A nanobody against an Aquibacillus thioredoxin family protein

The target, a thioredoxin family protein from Aquibacillus: MREINVTQFEQVANQSLVFIFVHTPFCGTCKLARKMLETLEEVNDNYHFLTLNGAIAPTLLQQLKIKSVPCLLIIANGQVEQKIYSFESVTNIYHHLQSFTR

The starting nanobody: QVQLVESGGGSVQAGGSLRLSCAASGSTLSTYAIGWFRQAPGKEREGVAALNGGTGEAYYADSVKGRFTVSLDNAKNTVYLQMNSLKPEDTALYYCAAVDLLSLKFDTADDYDYWGQGTQVTVSA

Computed backbone of the complex, before any changes:
């Protein structure tokens, strides 16, 4: 998964569909969530995740009203469609994302 | 280039406190992420805390959250690690590390470019 900065976030957020995983340093639950998203990328070529380190983008996280990390942002046509805070399983994440990739 | 020198290590009984210092020279820390790492004998080096030098935001490993506090004194160009309620499990060689914030990553030891020599902390039961 590719790490992006705030400028790159602004560039990709206008795409038709983008998935951005938000994390912070030393977050144990973020490490687990990252592994689940990496697994989903490995098993399904339709999913590609970008990553954003909240420690370099505190103002952006505040503007997006991100309550906690880990958070998966689903952005379509410049709009945040969903924020996912629960990373229960690869299957659970896949079921959440299916409606956006069809 | 930034050079880092740790100090403040020592021996203390469980429940005690220590304050580590990381004095920086060669550059101001405002464009760096500053991390504290520790390595116990026979274990891998692990992240303890990190601080964004520009914003002052701090991040902690779960094992130290609520007991350790990281802070930056811009006038002294020095980062502190206040360690309270110390446990024998906190016994380790503690390192200060820095990396340019433009690197975007500061989650693991491999992400950091500049390192101090380390300072020993020993917590007895």
């Amino acid at each position: 998964m590719r790490e992006i900065n705030v400028t790159q976030f602004e560039q990709v957020a206008n795409q038709s569909l983008v998935f951005i995983f938000v994390h912070t340093p030393f977050c144990g639950t973020c490490k687990l969530a990252r592994k689940m998203l990496e697994t989903l990328e490995e098993v399904n070529d339709n999913y590609h995740f970008l990553t954003l380190n909240g420690a370099i983008a505190p103002t952006l996280l505040q503007q997006l009203k991100i309550k906690s990390v880990p958070c998966l942002l689903i952005i379509a046509n410049g709009q945040v469609e969903q924020k996912i805070y629960s990373f229960e399983s690869v299957t659970n994440i896949y079921h959440h994302l299916q409606s956006f990739t069809r | 280039q930034v050079q880092l020198v740790e100090s403040g290590g020592g021996s203390v009984q469980a429940g005690g406190s220590l304050r580590l210092s990381c004095a920086a020279s060669g550059s101001t820390l405002s464009t760096y992420a500053i991390g504290w790492f520790r390595q116990a004998p026979g274990k891998e080096r692990e992240g303890v805390a990190a601080l964004n030098g520009g914003t002052g935001e701090a991040y902690y490993a779960d094992s130290v959250k609520g007991r350790f506090t990281v802070s930056l004194d811009n006038a002294k160009n020095t980062v502190y690690l206040q360690m309270n309620s110390l446990k024998p499990e906190d016994t380790a060689l503690y390192y200060c590390a820095a990396v340019d914030l433009l690197s975007l990553k500061f989650d693991t030891a491999d992400d950091y470019d500049y390192w101090g020599q380390g300072t020993q902390v020993t917590v007895s039961a």

The site joins three stretches of the target: E3, I4, N5 and Q8 near the amino terminus; H23, T24, P25 and F26; and N53 with the helical residues G54, A55, I56 and P58. Numbering runs sequentially along each chain and follows no antibody scheme. All structures here are computed, so every effect on binding is a prediction rather than a measurement. Each step alters the working design, the best one so far.

Step 1 is N52D/L104I. The binder's N52, in CDR2, hydrogen-bonds to the backbone of target A55. Its L104, in CDR3, rests against target E3, I4, N5 and I56 and makes a backbone hydrogen bond to target N53. In the model, the pair seems to diminish affinity greatly. No reliable bound structure emerges. Aspartate lacks the donor group of asparagine, which could matter, but either change may be responsible.

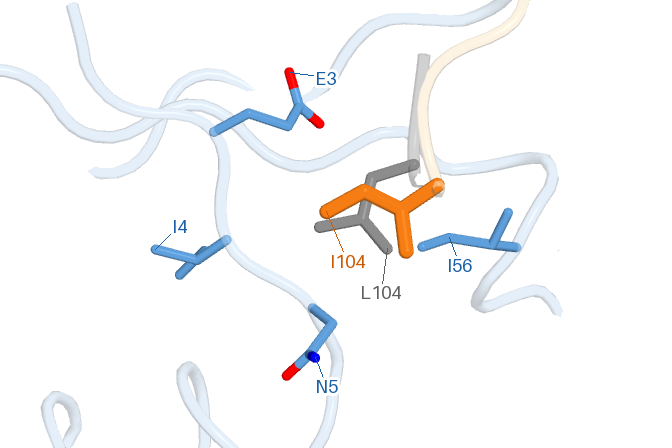
L104I beside target E3, I4, N5 and I56, with the old side chain gray, the new one orange and target residues blue. Dashes in these pictures mark polar contacts in a single prediction; the text counts only contacts that most of the models share.

Step 2, F106G, removes a CDR3 ring that lies against target P25, A55 and I56. If it goes ahead, the working design is expected to remain the better binder. Glycine only grazes target N53. The binder's K105 and D107 find new contacts, but its L104 leaves target E3, I4 and N5. A side chain at 106 probably both covers nonpolar surface and steadies the loop.

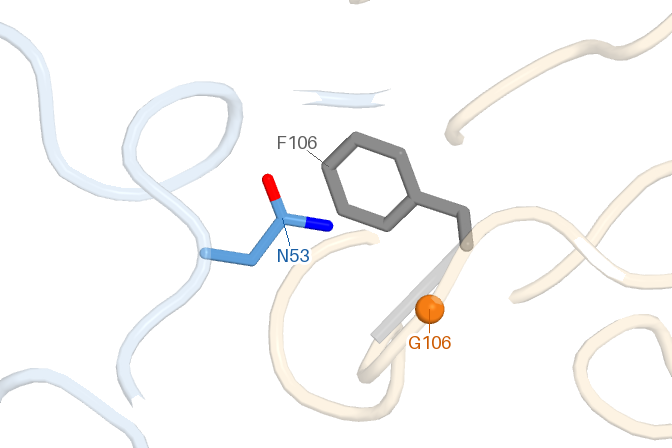
F106G near target N53, with the old binder laid onto the new pose.

Step 3 is Y59R/D107G. In CDR2, Y59 covers target T24, P25 and A55, while D107 in CDR3 skims target H23 through F26 and R34. With the working design as the baseline, the pair sharply lowers predicted affinity. The binder can no longer be placed with confidence. A charge on a largely nonpolar patch or a more flexible CDR3 could be the cause.

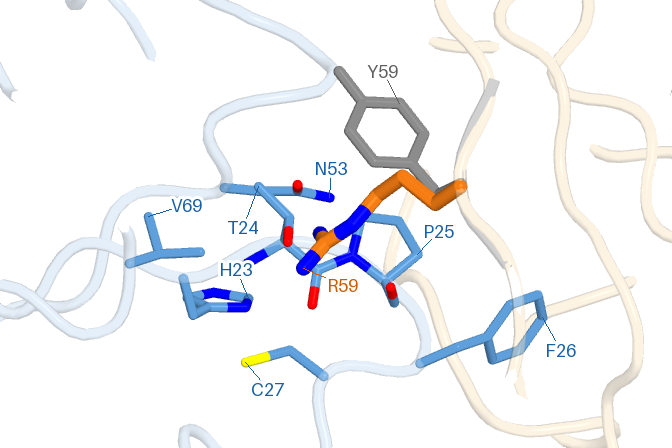
Y59R laid onto the earlier pose, among target H23 through C27, N53 and V69.

Step 4, L104P, replaces the leucine that spans target E3, I4, N5 and I56. Given this change, the model expects diminished binding. Proline keeps the backbone hydrogen bond to target N53 but otherwise meets only E3, and the binder's framework residue F37 loses target F26. In this setting, the compact ring apparently cannot cover what leucine does.

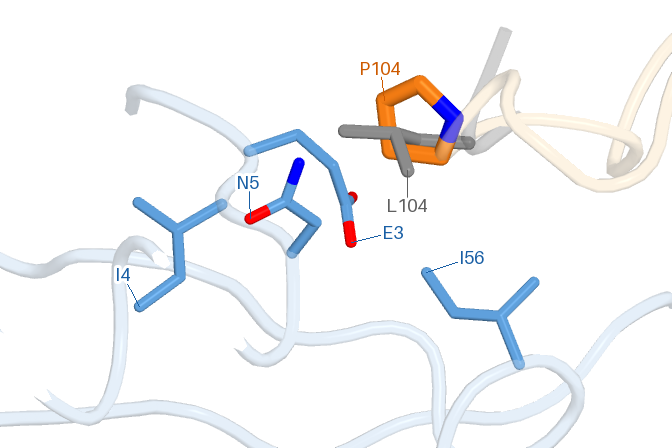
L104P beside target E3, I4, N5 and I56.

Step 5, F106W, enlarges the ring facing target P25, A55 and I56. By prediction, it likely makes the binder neither tighter nor looser than the working design. Tryptophan touches the same residues, while binder L104 slips off target I4. There seems to be room for the larger ring but no reward for it, and F106 stays.

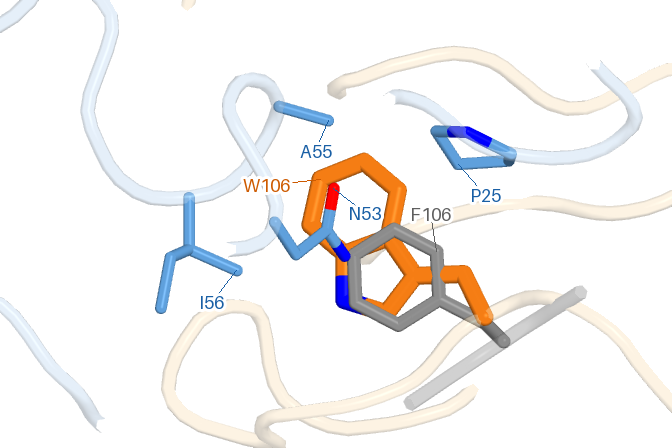
F106W with target P25, N53, A55 and I56.

Step 6, N52D/F106Y, alters the amide bonded to target A55 and adds a hydroxyl to the ring over target P25, A55 and I56. The pair seems to diminish modeled affinity severely. There is no dependable pose to inspect. Suspicion falls on N52D, shared with step 1, although neither step tests it alone.

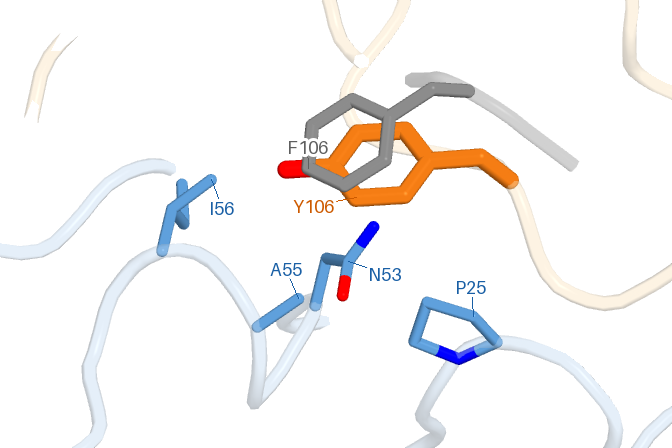
F106Y with target P25, N53, A55 and I56.

Step 7 is L104M/D107V, changing the leucine on the target's amino-terminal stretch and the aspartate that brushes its P25 loop. If both go ahead, the working design is predicted to be by far the better binder. The variant settles into no convincing complex, so contacts cannot say whether flexible methionine or the loss of the carboxylate is at fault.

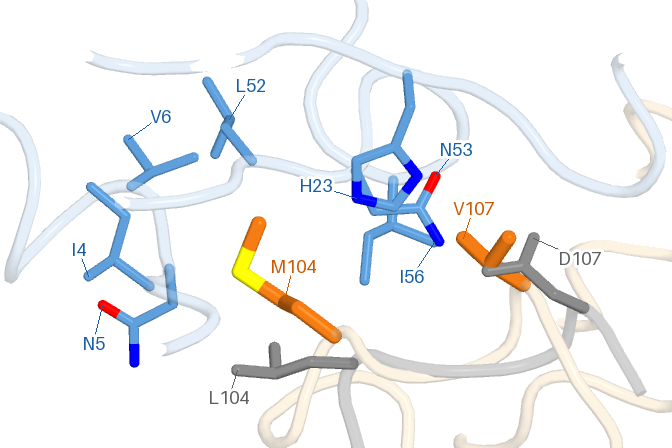
L104M/D107V among target I4, N5, V6, H23, L52, N53 and I56.

Step 8, A50I/E57L, lies in CDR2, where A50 touches target F26 and E57 has no lasting contact with the target. Against the working design as baseline, the pair raises predicted affinity, and both changes are carried forward. I50 meets target F26, and L57 reaches target P58. The binder's Y59 and A61 also close on F26, and its F106 gains target N53. In exchange, binder F37 and K105 lose their contacts, and L104 loses its backbone hydrogen bond. Better burial of target F26 and P58 is a plausible reason, but the step does not separate the two changes.

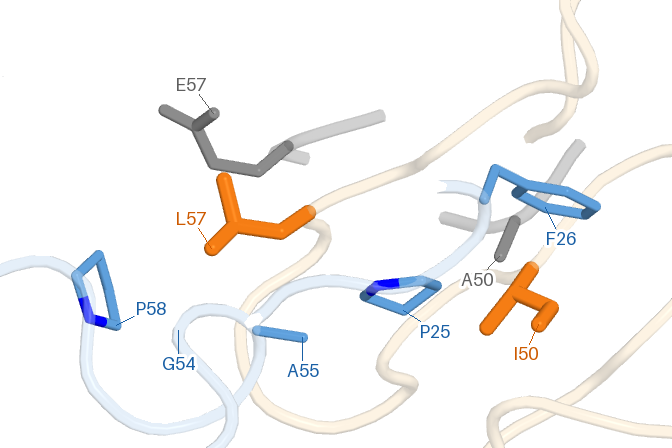
A50I/E57L with target P25, F26, G54, A55 and P58.

Step 9, L57Y/L104P, replaces the leucine on target P58 and the one now on target E3, I4 and N5. Given these changes, the model expects much weaker binding. Y57 still touches target P58, joined by binder T55, but P104 misses target N5. Binder K105 regains target E3, and binder D107 comes close to that same glutamate. Lost coverage and repulsion between the two acids may both contribute.

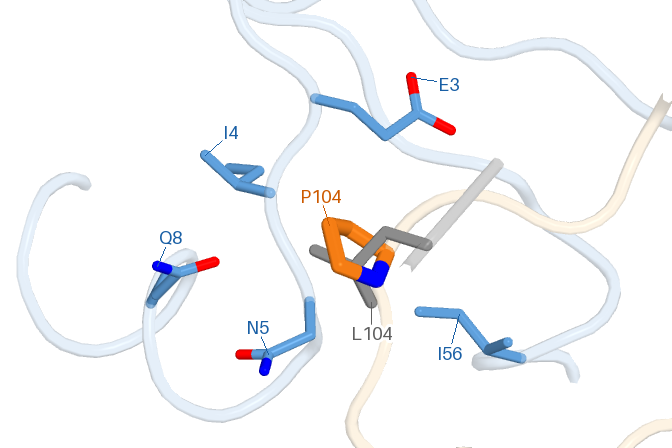
L104P beside target E3, I4, N5, Q8 and I56.

Step 10 is I50L/L104H. I50 sits on target F26, and L104 on target E3, I4 and N5. The pair likely makes a far looser binder than the working design, according to the model. No trustworthy pose results. Shifted branching at 50 and a polar ring at 104 are both possible causes.

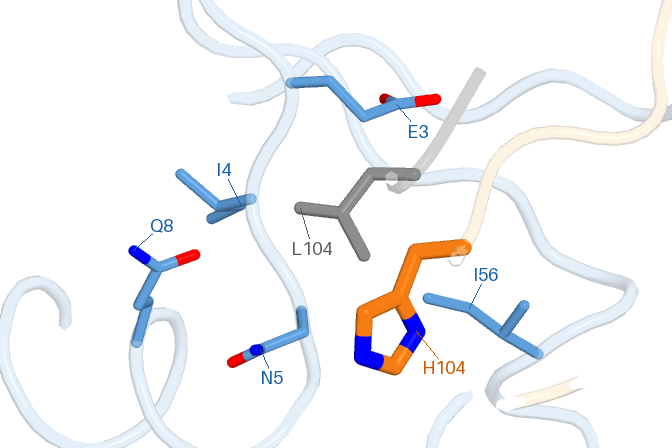
L104H beside target E3, I4, N5, Q8 and I56.

Step 11 applies L104P alone to the design carrying I50 and L57, replacing the leucine on target E3, I4 and N5. The change seems to diminish computed affinity greatly. Proline holds E3 and I4 but lets go of N5, and renewed contact between binder K105 and target E3 apparently does not compensate. L104P could thus account for step 9 by itself, leaving the effect of L57Y unknown.

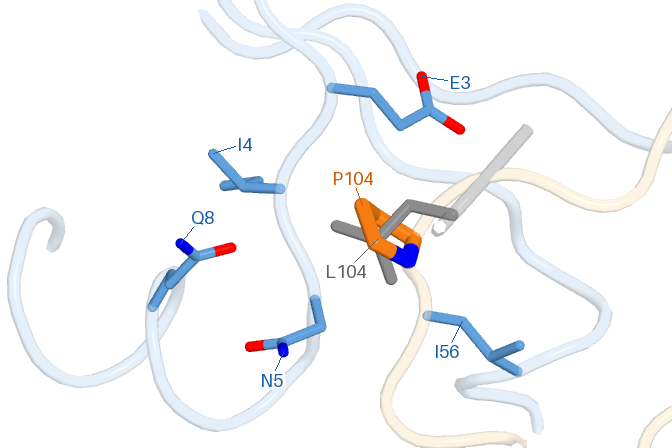
L104P with target E3, I4, N5, Q8 and I56.

Step 12, L57V/L104R, shortens the side chain on target P58 and puts a positive charge in place of the leucine on target E3, I4 and N5. If it goes ahead, the working design is expected to bind much better than the variant. The model finds no secure placement. Arginine might in principle pair with target E3, but no such benefit shows in this combination.

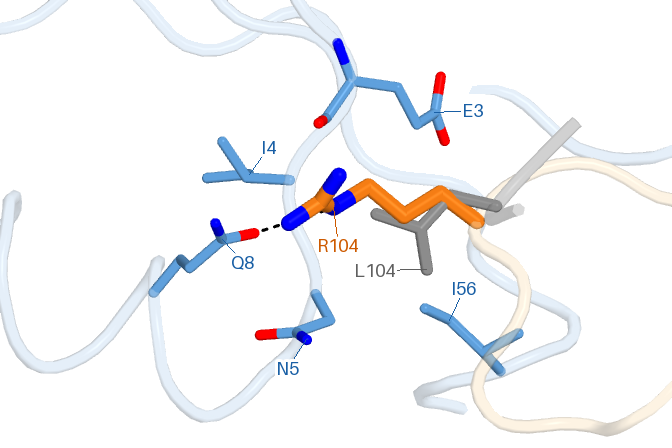
L104R beside target E3, I4, N5, Q8 and I56.

Step 13 is L57F/L101R. L57 lies on target P58, and L101 in CDR3 makes glancing contact with target I56. Relative to the working design, the pair lowers predicted affinity steeply. The bound arrangement is uncertain, so the cost of extra bulk at 57 cannot be told from that of a charge near target I56.

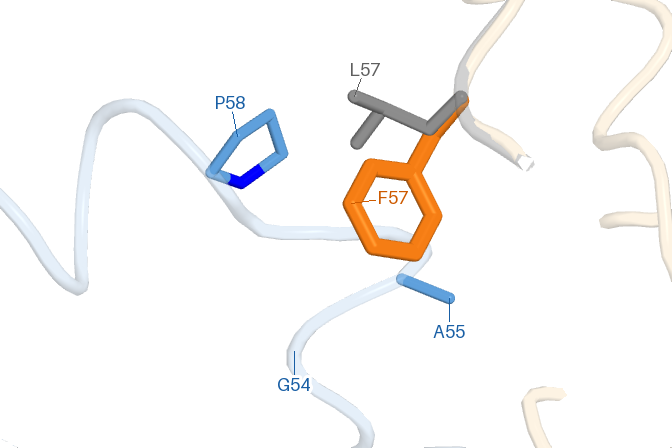
L57F laid onto the earlier pose, near target G54, A55 and P58.

Step 14, F106I, exchanges the ring now touching target N53, A55 and I56 for a smaller, branched side chain. Given this change, the model expects improved binding, and I106 joins the working design. Isoleucine keeps target A55 and I56, while binder L104 regains I56 and binder T55 reaches target P58. Taken with glycine and tryptophan, this suggests that the position needs nonpolar bulk but no aromatic ring, and that a compact group lets its neighbors settle closer.

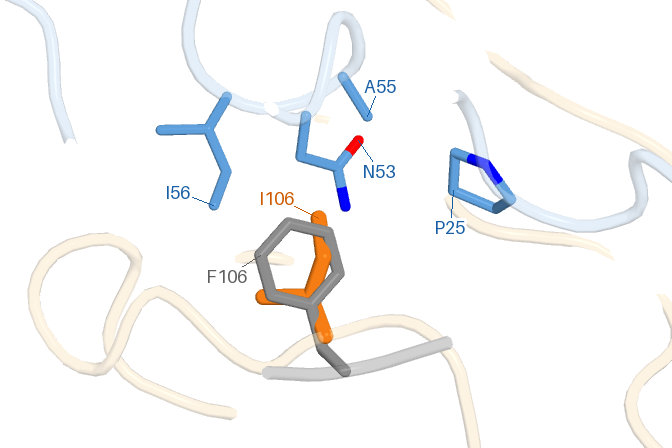
F106I with target P25, N53, A55 and I56.

Step 15 is L104P/T108S. L104 covers target E3, I4, N5 and I56, while T108, also in CDR3, has no persistent target contact. The pair likely makes a tighter binder than the working design in the model, and both changes are kept. Proline now meets target E3, I4 and N5 together. The backbone of binder L102 hydrogen-bonds to target N5 and binder K105 returns to target E3, although I106 gives up target A55. S108 stays clear of the target.

Proline is unfavorable in steps 4 and 11, where it accompanies F106 and T108 and misses target N5. Its rigid backbone may help only when the surrounding loop suits it. Whether I106, S108 or both provide that setting is unresolved, as is each change's share of the gain.

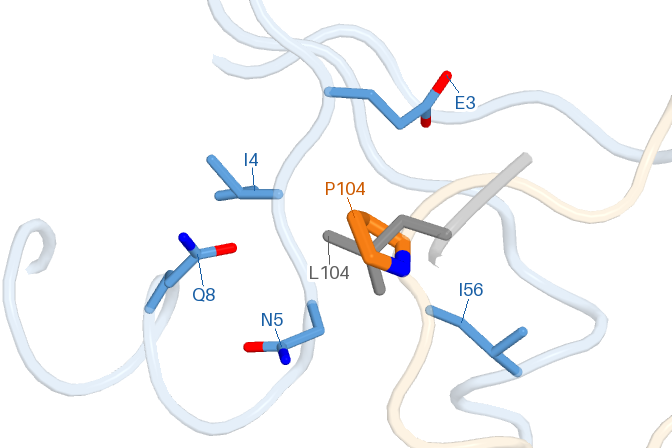
L104P near target E3, I4, N5, Q8 and I56.

Step 16, I50A, trims the isoleucine that now lies against target P25 and F26. The reversal seems to diminish predicted affinity. Alanine scarcely reaches either residue. Binder I106 takes over contact with target P25 from binder D107, which ends up near the like-charged target E3. This single change supports a role for I50 itself, probably in filling the space beside P25 and F26.

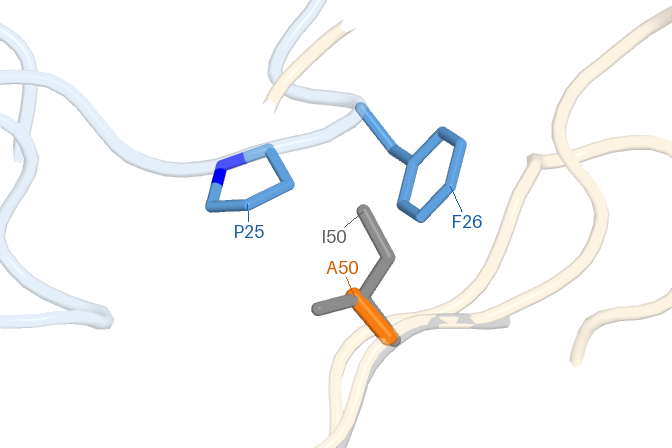
I50A beside target P25 and F26.

Step 17, I50A/P104G, combines that trimming beside target P25 and F26 with removal of the proline on target E3, I4 and N5. If both go ahead, the working design is predicted to be much the better binder. A50 does touch P25 and F26 here, but binder Y59 and A61 lose F26, and binder D107 again nears target E3. G104 only brushes target E3, N53 and I56. The loss exceeds that of I50A alone, suggesting that proline contributes contact, stiffness or both.

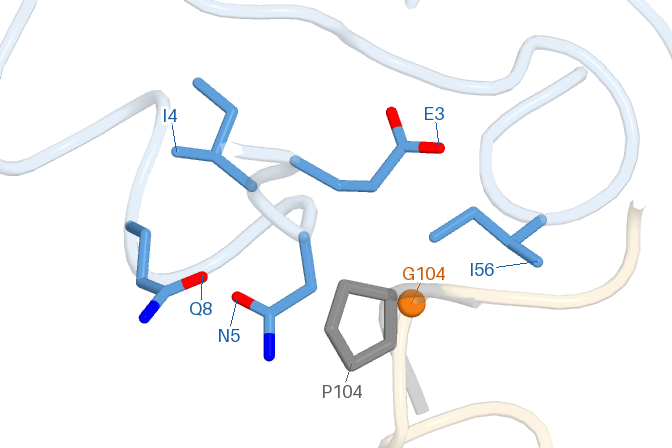
P104G beside target E3, I4, N5, Q8 and I56.

Step 18 is N52Y/I106L. N52 bonds to the backbone of target A55, and I106 rests on target I56. With the working design as the baseline, the pair greatly lowers computed affinity. Y52 spreads over target P25, A55 and I56 and hydrogen-bonds to target N53, yet CDR3 loses ground. L106 has no stable contact, and binder L101, L102 and P104 part from target I56, N5 and I4, respectively. Tyrosine may crowd the loop out, or leucine may fit poorly.

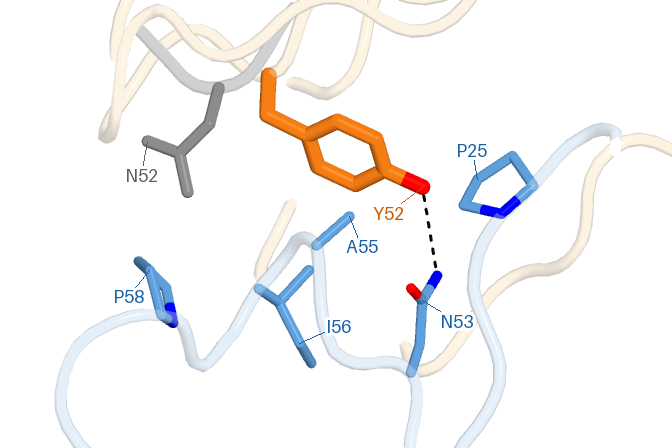
N52Y with target P25, N53, A55, I56 and P58.

The best design overall comes from step 15 and carries A50I/E57L/L104P/F106I/T108S. It is predicted to bind far better than the starting nanobody, with a confidently modeled interface.

Its sequence: QVQLVESGGGSVQAGGSLRLSCAASGSTLSTYAIGWFRQAPGKEREGVAILNGGTGLAYYADSVKGRFTVSLDNAKNTVYLQMNSLKPEDTALYYCAAVDLLSPKIDSADDYDYWGQGTQVTVSA

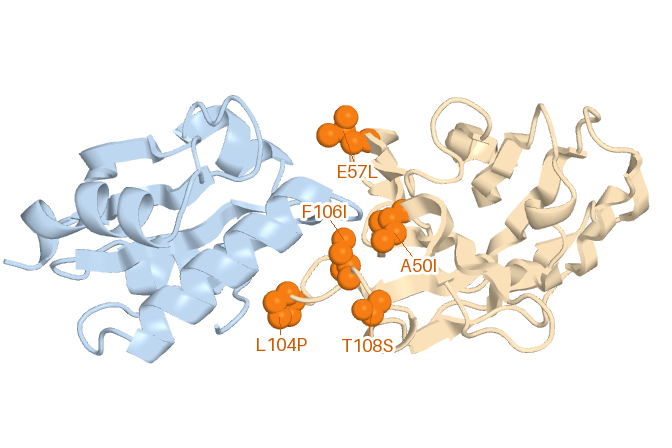
The whole final complex, with the target pale blue, the binder pale orange and side chains that differ from the start as orange spheres.

The predictions favor a binder that encloses target P25 and F26 in nonpolar surface, using isoleucine at 50 and the ring of Y59, with framework A61 beside F26. They favor compact aliphatic cover of target I56, supplied by I106 alongside L101. Along target E3, I4 and N5, binder position 104 does best as leucine or, in the loop carrying I106 and S108, as proline, with K105 next to E3. Hydrogen bonds complete the interface, from binder N52 to the target A55 backbone, from the binder L102 backbone to target N5, and from binder D107 to target N53. L57 is retained, but its own value is untested and its contact with target P58 is not among the final ones.

The predictions argue against shrinking 50 to alanine, putting glycine at 104 or 106, and using proline at 104 without regard to its neighbors. Replacing N52, Y59 or D107, or bringing arginine into the interface, also fares badly, though only paired changes support those cautions.